A tryptophan on a strand near the C-terminus is the landmark of this site, on a winged helix-turn-helix domain-containing protein from Pseudomonas. The binder is a nanobody, and both chains are numbered sequentially, with no antibody numbering scheme. Every structure and binding effect described here is computed, and none is measured.

Target sequence: MFVESSFHNDFFEETDGEVESGFYYFDNFCFGAKRKMLFFNGETVELGSRASHLLLILLKGCGKVQLKKNLLKAVWGTVVVEECNLRAQIYQIRRALSKGKNQRDILTVPGYGYMFVGSVWVCDCFS

Starting nanobody: EVQLVESGGGLVQAGGSLRLSCVASGIGANVNNMAWYRQPPGNERDWVATIAGGRTRYADSVKGRFTVSRDNAKNTLYLQMNSLEPEDTATYYCWDAEKIIWGQGTLVTVSS

The predicted pose of the binder on its target:
Amino acid sequence: MFVESSFHNDFFEETDGEVESGFYYFDNFCFGAKRKMLFFNGETVELGSRASHLLLILLKGCGKVQLKKNLLKAVWGTVVVEECNLRAQIYQIRRALSKGKNQRDILTVPGYGYMFVGSVWVCDCFS
Amino acid sequence: EVQLVESGGGLVQAGGSLRLSCVASGIGANVNNMAWYRQPPGNERDWVATIAGGRTRYADSVKGRFTVSRDNAKNTLYLQMNSLEPEDTATYYCWDAEKIIWGQGTLVTVSS
């Protein structure tokens, strides 16, 4: 997954397979990027579509602060929403991840945004 | 439809070894993104090992003792279990992350 560092101004000439493929493993979780589905010990963990999309962005950017304005744009697009909507989605993700042993969480970086903390292993093997 | 079938479980003394197999069969079967889980008697299912792409990862409790591998030509996933301990007693399941399916499980009993 080496094509994510802001090449071509985030415009991947239409499809970027990395958005629609790959599996992210952390603790006892597995997140499938294509279906945006989260599993804990192989069992589905319910997340809404906004929360699932947000989690994908945070996992792709693991270890880096994701600015609030960028998260809002990425998940809601041109729809203008308040930051409380972002906080609500972050809460849902944190609740889903509370099943994990390490309690590795999404870090709030006050005044800036959010960061996924912890070791994330990505498998981009597809078909 | 793709099906997963585990085998190789049984009774073994502590310190012993077993090799589990998980065969994926059916149209579209592959073992690209696979994991082993185990469920000890009376306890919740817990992660053991994952093999995806060319890489593997293991739960801390089994590192150095268990090795996951696969044979793509046979669509078979393996779990080599060495230095078995009574705490390894469980039903072992393989899981396919791409197809979201489970095998039926194979019982491993480690006696002291």

That tryptophan is target Trp121, contacted by Thr50, Ala52, Arg55 and Arg57 of the binder's CDR2. In CDR1, Asn33 rests against target Phe23 and hydrogen-bonds to Tyr25. CDR3 covers target Phe23, Cys30, Met37 and Phe39, while the framework meets the target's Asn41 to Glu43 loop. Each candidate is built on the running best, initially this design, and compared with it.

The first candidate, p.Gly53Pro in CDR2, ranks lower. Binder Gly53 only grazes target Cys123 and Cys125; proline meets Phe126 instead, and binder Ala52 loses contact with Trp121. The ring restricts the backbone, which may pull its neighbour out of position.

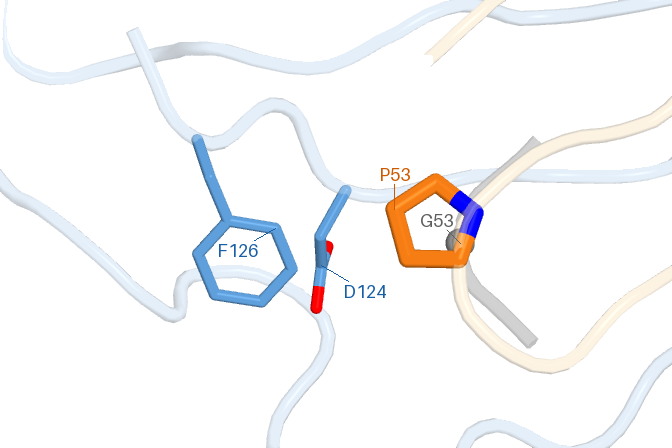
p.Gly53Pro near target Asp124 and Phe126, with the old binder laid onto the new pose, the old side chain gray, the new one orange and target residues blue. In every panel, a dashed line is a polar contact in that particular model; the discussion ignores those that don't recur across predictions.

With p.Ala52Met, predicted affinity decreases. Binder Ala52 sits against target Tyr25, Trp121 and Cys123. Methionine keeps these and adds Val122, but framework Tyr37 loses its hydrogen bond to the backbone of target Gly42. Accommodating the longer side chain may shift the whole nanobody.

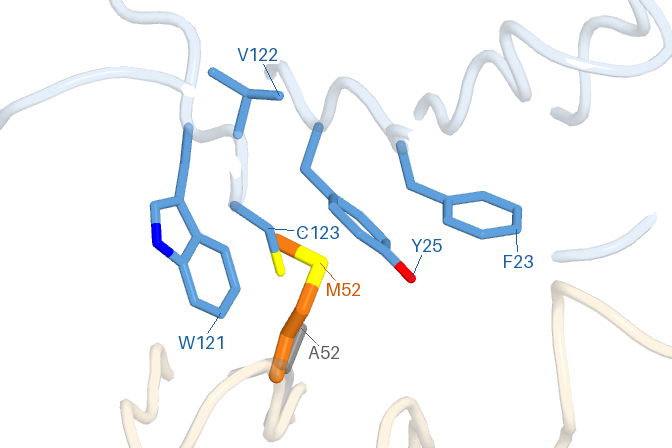
p.Ala52Met among target Phe23, Tyr25, Trp121, Val122 and Cys123.

At the same position, p.Ala52Ile is predicted to diminish binding sharply. No reliable pose emerges, so there are no new contacts to compare with alanine's. The space between target Tyr25, Trp121 and Cys123 seems to suit a methyl group, and a branched side chain has fewer ways to bend clear than methionine does.

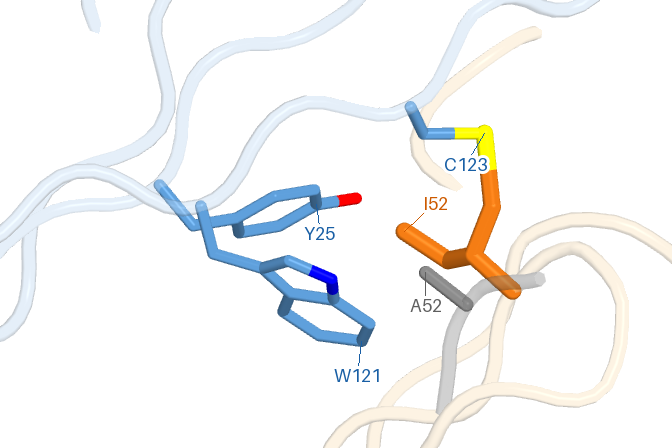
p.Ala52Ile with target Tyr25, Trp121 and Cys123.

The CDR1 substitution p.Asn33Arg ranks far lower. Asparagine lies against target Phe23 and hydrogen-bonds to Tyr25, whereas the arginine variant cannot be placed with confidence. A long, charged side chain is probably a poor fit where a short amide tucks against aromatic rings.

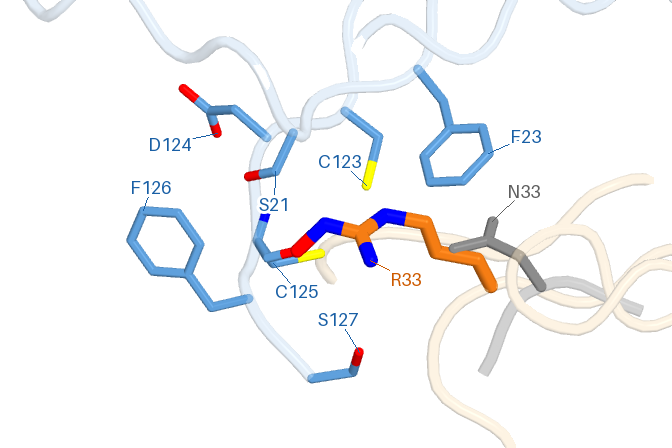
p.Asn33Arg near target Phe23 and the stretch from Cys123 to Ser127.

For p.Met34Val + p.Arg55Asn, the predicted effect is positive. Binder position 34 in CDR1 has no lasting target contact with either side chain, and position 55 touches target Trp121 as both arginine and asparagine. The contacts do not explain the gain, and neither substitution can be credited alone. Both are carried forward.

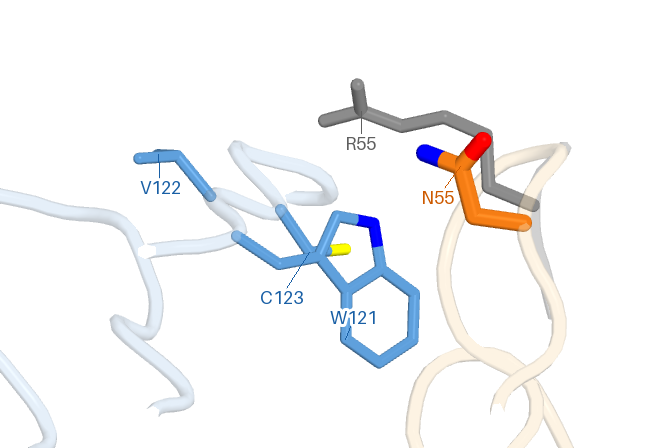
p.Arg55Asn beside target Trp121, Val122 and Cys123.

In CDR3, p.Ala97Val is expected to reduce affinity. Alanine touches target Phe23, and valine extends this to Cys30 and Phe39. However, binder Trp95 loses target Cys30, and binder Asn33 loses its hydrogen bond to Tyr25. The patch welcomes hydrophobic groups, but the added bulk appears to displace neighbours already serving it.

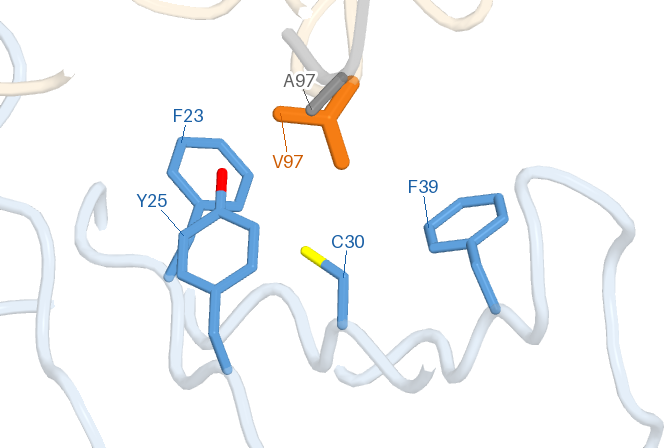
p.Ala97Val among target Phe23, Tyr25, Cys30 and Phe39.

Predicted affinity increases with p.Val31Leu, and this candidate becomes the running best. Neither valine nor leucine at this CDR1 position stays in contact with the target. An effect on the loop's own shape is conceivable, but the interface offers no explanation.

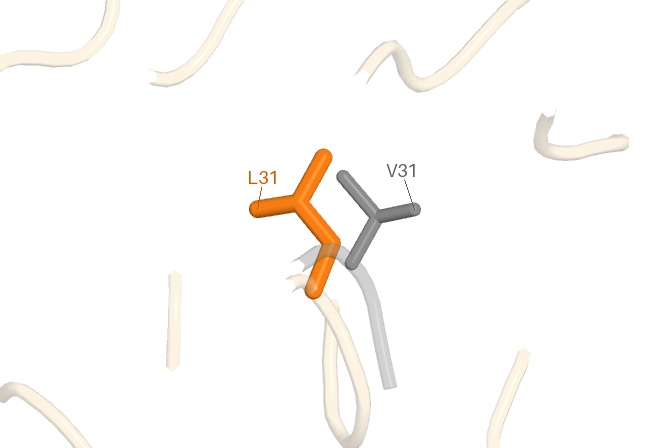
p.Val31Leu, with no target residue close enough to be drawn.

The pair p.Asn32Gly + p.Thr50Ser has a strongly negative predicted effect. In the running best, binder Asn32 touches target Cys125, and Thr50 lies against Tyr25 and Trp121; the variant has no dependable pose. Glycine loosens a backbone and serine lacks threonine's methyl group, so either could weaken the fit, and this candidate cannot separate them.

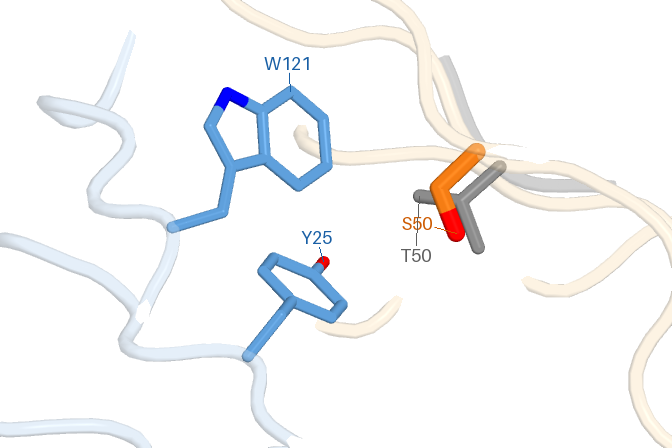
p.Thr50Ser beside target Tyr25 and Trp121.

Combining p.Asn32Tyr + p.Asn33Thr gives a candidate that ranks much lower. Binder position 32 still touches target Cys125. Threonine at 33 retains Phe23 and Cys125 but gives up asparagine's contact with Cys123 and its hydrogen bond to Tyr25, while binder Ala52 also parts from Tyr25. Losing the amide is a plausible cause, though the two substitutions are confounded here.

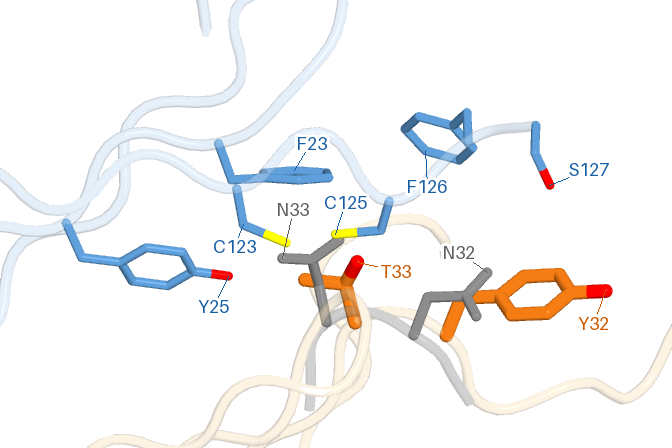
p.Asn32Tyr + p.Asn33Thr near target Phe23, Tyr25, Cys123, Cys125 and Phe126.

In CDR2, p.Ala52Gln + p.Arg57Tyr is expected to reduce affinity greatly. Both original binder residues contact target Trp121, and Ala52 also meets Tyr25 and Cys123; the variant's placement is too uncertain to read. Crowding at 52 would agree with the methionine and isoleucine results, but the tyrosine may contribute too.

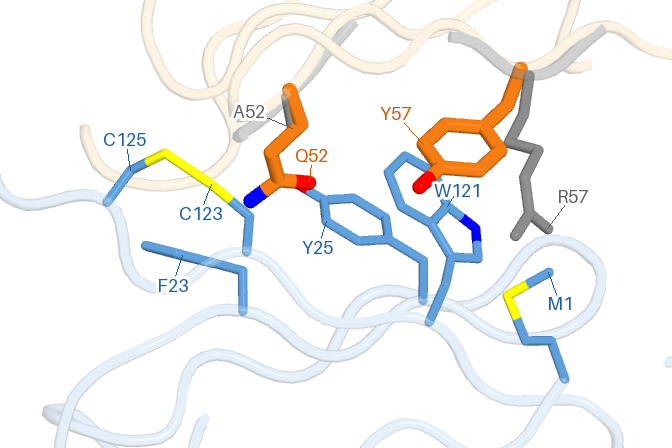
p.Ala52Gln + p.Arg57Tyr laid onto the earlier design's pose, near target Met1, Tyr25, Trp121 and Cys123.

On its own, p.Thr50Val is predicted to diminish binding. Valine is nearly the same shape as threonine and touches the same target residues, Tyr25 and Trp121, so the contacts leave the loss unexplained. The hydroxyl may matter, although the earlier pair containing serine suggests it may not be sufficient.

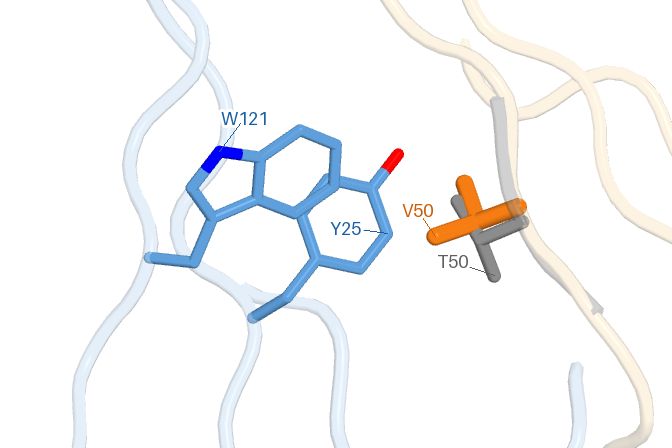
p.Thr50Val against target Tyr25 and Trp121.

The predicted effect of p.Arg57Trp is negative. Like arginine, the new binder tryptophan contacts target Trp121, but binder Ala52 loses Tyr25. A flexible arginine can lie along an indole face, whereas a rigid ring may nudge CDR2 aside. That reading is also compatible with the pair containing tyrosine here.

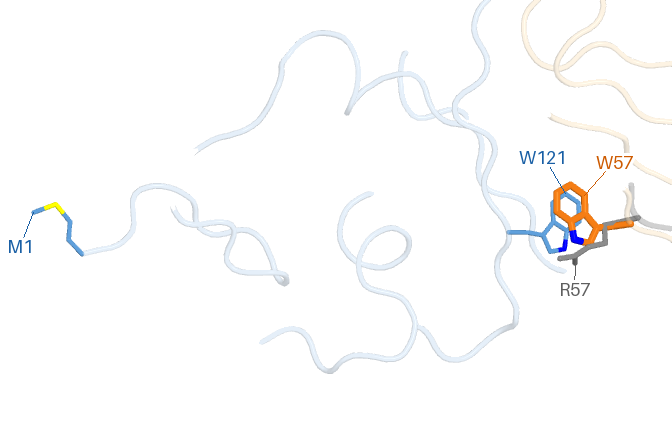
p.Arg57Trp with target Met1 and Trp121.

With p.Asn32Gly + p.Gly53Val, predicted affinity is essentially unchanged, and the running best stays. Binder position 32 trades target Cys125 for a glancing touch on Phe126, while valine at 53 replaces faint cysteine contacts with packing against Asp124 and Phe126. Binder Asn33 lets go of Phe23, Cys123 and its Tyr25 hydrogen bond, instead meeting Phe126 and bonding to the Asp124 backbone. Framework Tyr37 gains contact with target Gly42.

Gains and losses seem to cancel. Since glycine at 32 is tolerated here, suspicion for the earlier pair falls more on serine at 50, unless valine at 53 is compensating.

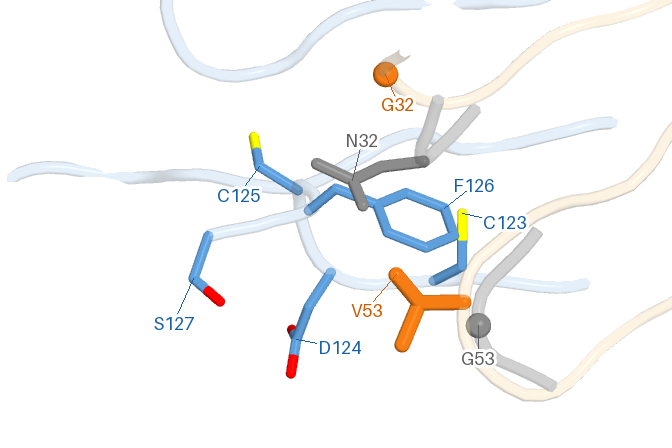
p.Asn32Gly + p.Gly53Val along target Cys123 to Ser127.

The candidate p.Asn33Ala ranks lower. Alanine keeps only target Phe23, giving up Cys123, Cys125 and the hydrogen bond to Tyr25. Taken with arginine and threonine, this suggests that the position needs both the modest size and the hydrogen-bonding reach of asparagine.

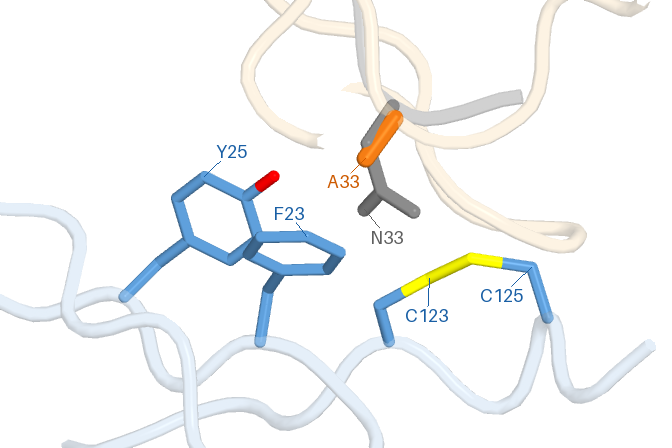
p.Asn33Ala with target Phe23, Tyr25, Cys123 and Cys125.

Taken alone, p.Asn32Tyr is predicted to boost binding, and it is carried forward. Where asparagine touches only target Cys125, tyrosine lies along Cys123 to Phe126 and hydrogen-bonds to Asp124. Binder Asn33 adds a hydrogen bond to the Asp124 backbone, binder Asn30 reaches Phe126, and Tyr37 gains contact with Gly42. A broad ring with a polar tip seems well matched to this mixed surface. The earlier loss with this same tyrosine therefore points to threonine at 33, alone or in that combination.

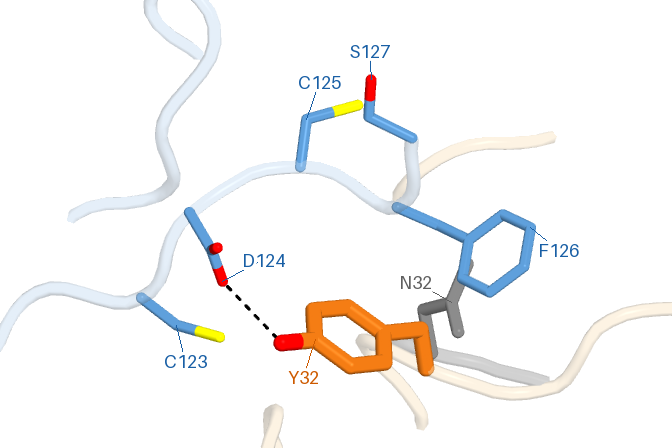
p.Asn32Tyr along target Cys123, Asp124, Cys125, Phe126 and Ser127.

Predicted affinity decreases steeply with p.Tyr32Ile + p.Gly53Met. Isoleucine keeps target Cys125 and Phe126 but loses Cys123, Asp124 and the hydrogen bond. Methionine presses against Cys123 and Cys125, where glycine just brushes Cys123. Binder Asn30 loses Phe126, and Asn33 loses Cys123 and its bond to the Asp124 backbone. Much of what tyrosine brought is undone, though methionine may share responsibility.

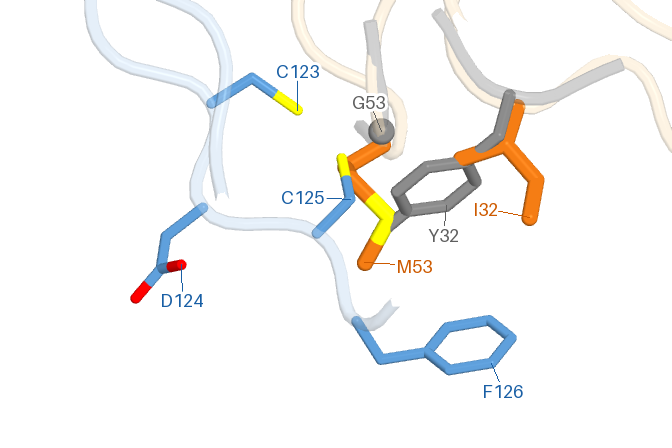
p.Tyr32Ile + p.Gly53Met beside target Cys123 to Phe126.

The best design overall carries p.Val31Leu + p.Asn32Tyr + p.Met34Val + p.Arg55Asn. It ranks far higher than the starting nanobody, and its interface is modelled with confidence.

Final sequence: EVQLVESGGGLVQAGGSLRLSCVASGIGANLYNVAWYRQPPGNERDWVATIAGGNTRYADSVKGRFTVSRDNAKNTLYLQMNSLEPEDTATYYCWDAEKIIWGQGTLVTVSS

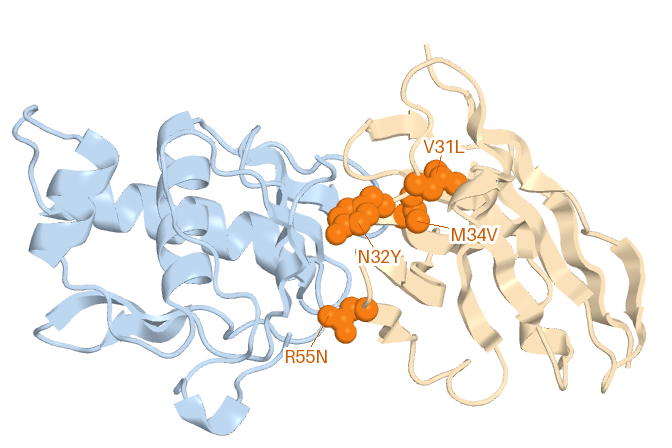
The whole final complex, with the target pale blue, the binder pale orange and the side chains that differ from the start as orange spheres.

The predictions favor a binder that fits closely over the target's aromatic residues and also engages its C-terminal tail. For the tail, Cys123 to Phe126, they favor tyrosine at binder position 32, supplying a ring and a hydrogen bond to Asp124. Beside it they favor asparagine at 33, bonding to both Tyr25 and the Asp124 backbone. Around target Tyr25 and Trp121, the preferred binder residues are threonine at 50, a small alanine at 52 and a flexible arginine at 57. Position 97 is best left small against target Phe23, and nothing tried improves on glycine at 53. Leu31 and the Val34 and Asn55 pair are favored for reasons the contacts do not reveal.

The remaining interface is never varied, so its preferences are untested. Binder Trp95 and Ile100 cover the hydrophobic patch of target Cys30, Met37 and Phe39, and Glu98 hydrogen-bonds to Arg35 and Phe126. In the framework, Tyr37, Trp47 and Trp102 meet the target loop at Asn41 and Gly42, Arg45 forms a salt bridge with Glu43, and Asp46 bonds to Asn28.

The predictions argue against added bulk at 52 or 97, proline at 53, aromatic rings at 57, and replacing Asn33 or Thr50. On this surface, a larger side chain tends to be disfavored when its new contacts come at the expense of its neighbours' existing ones.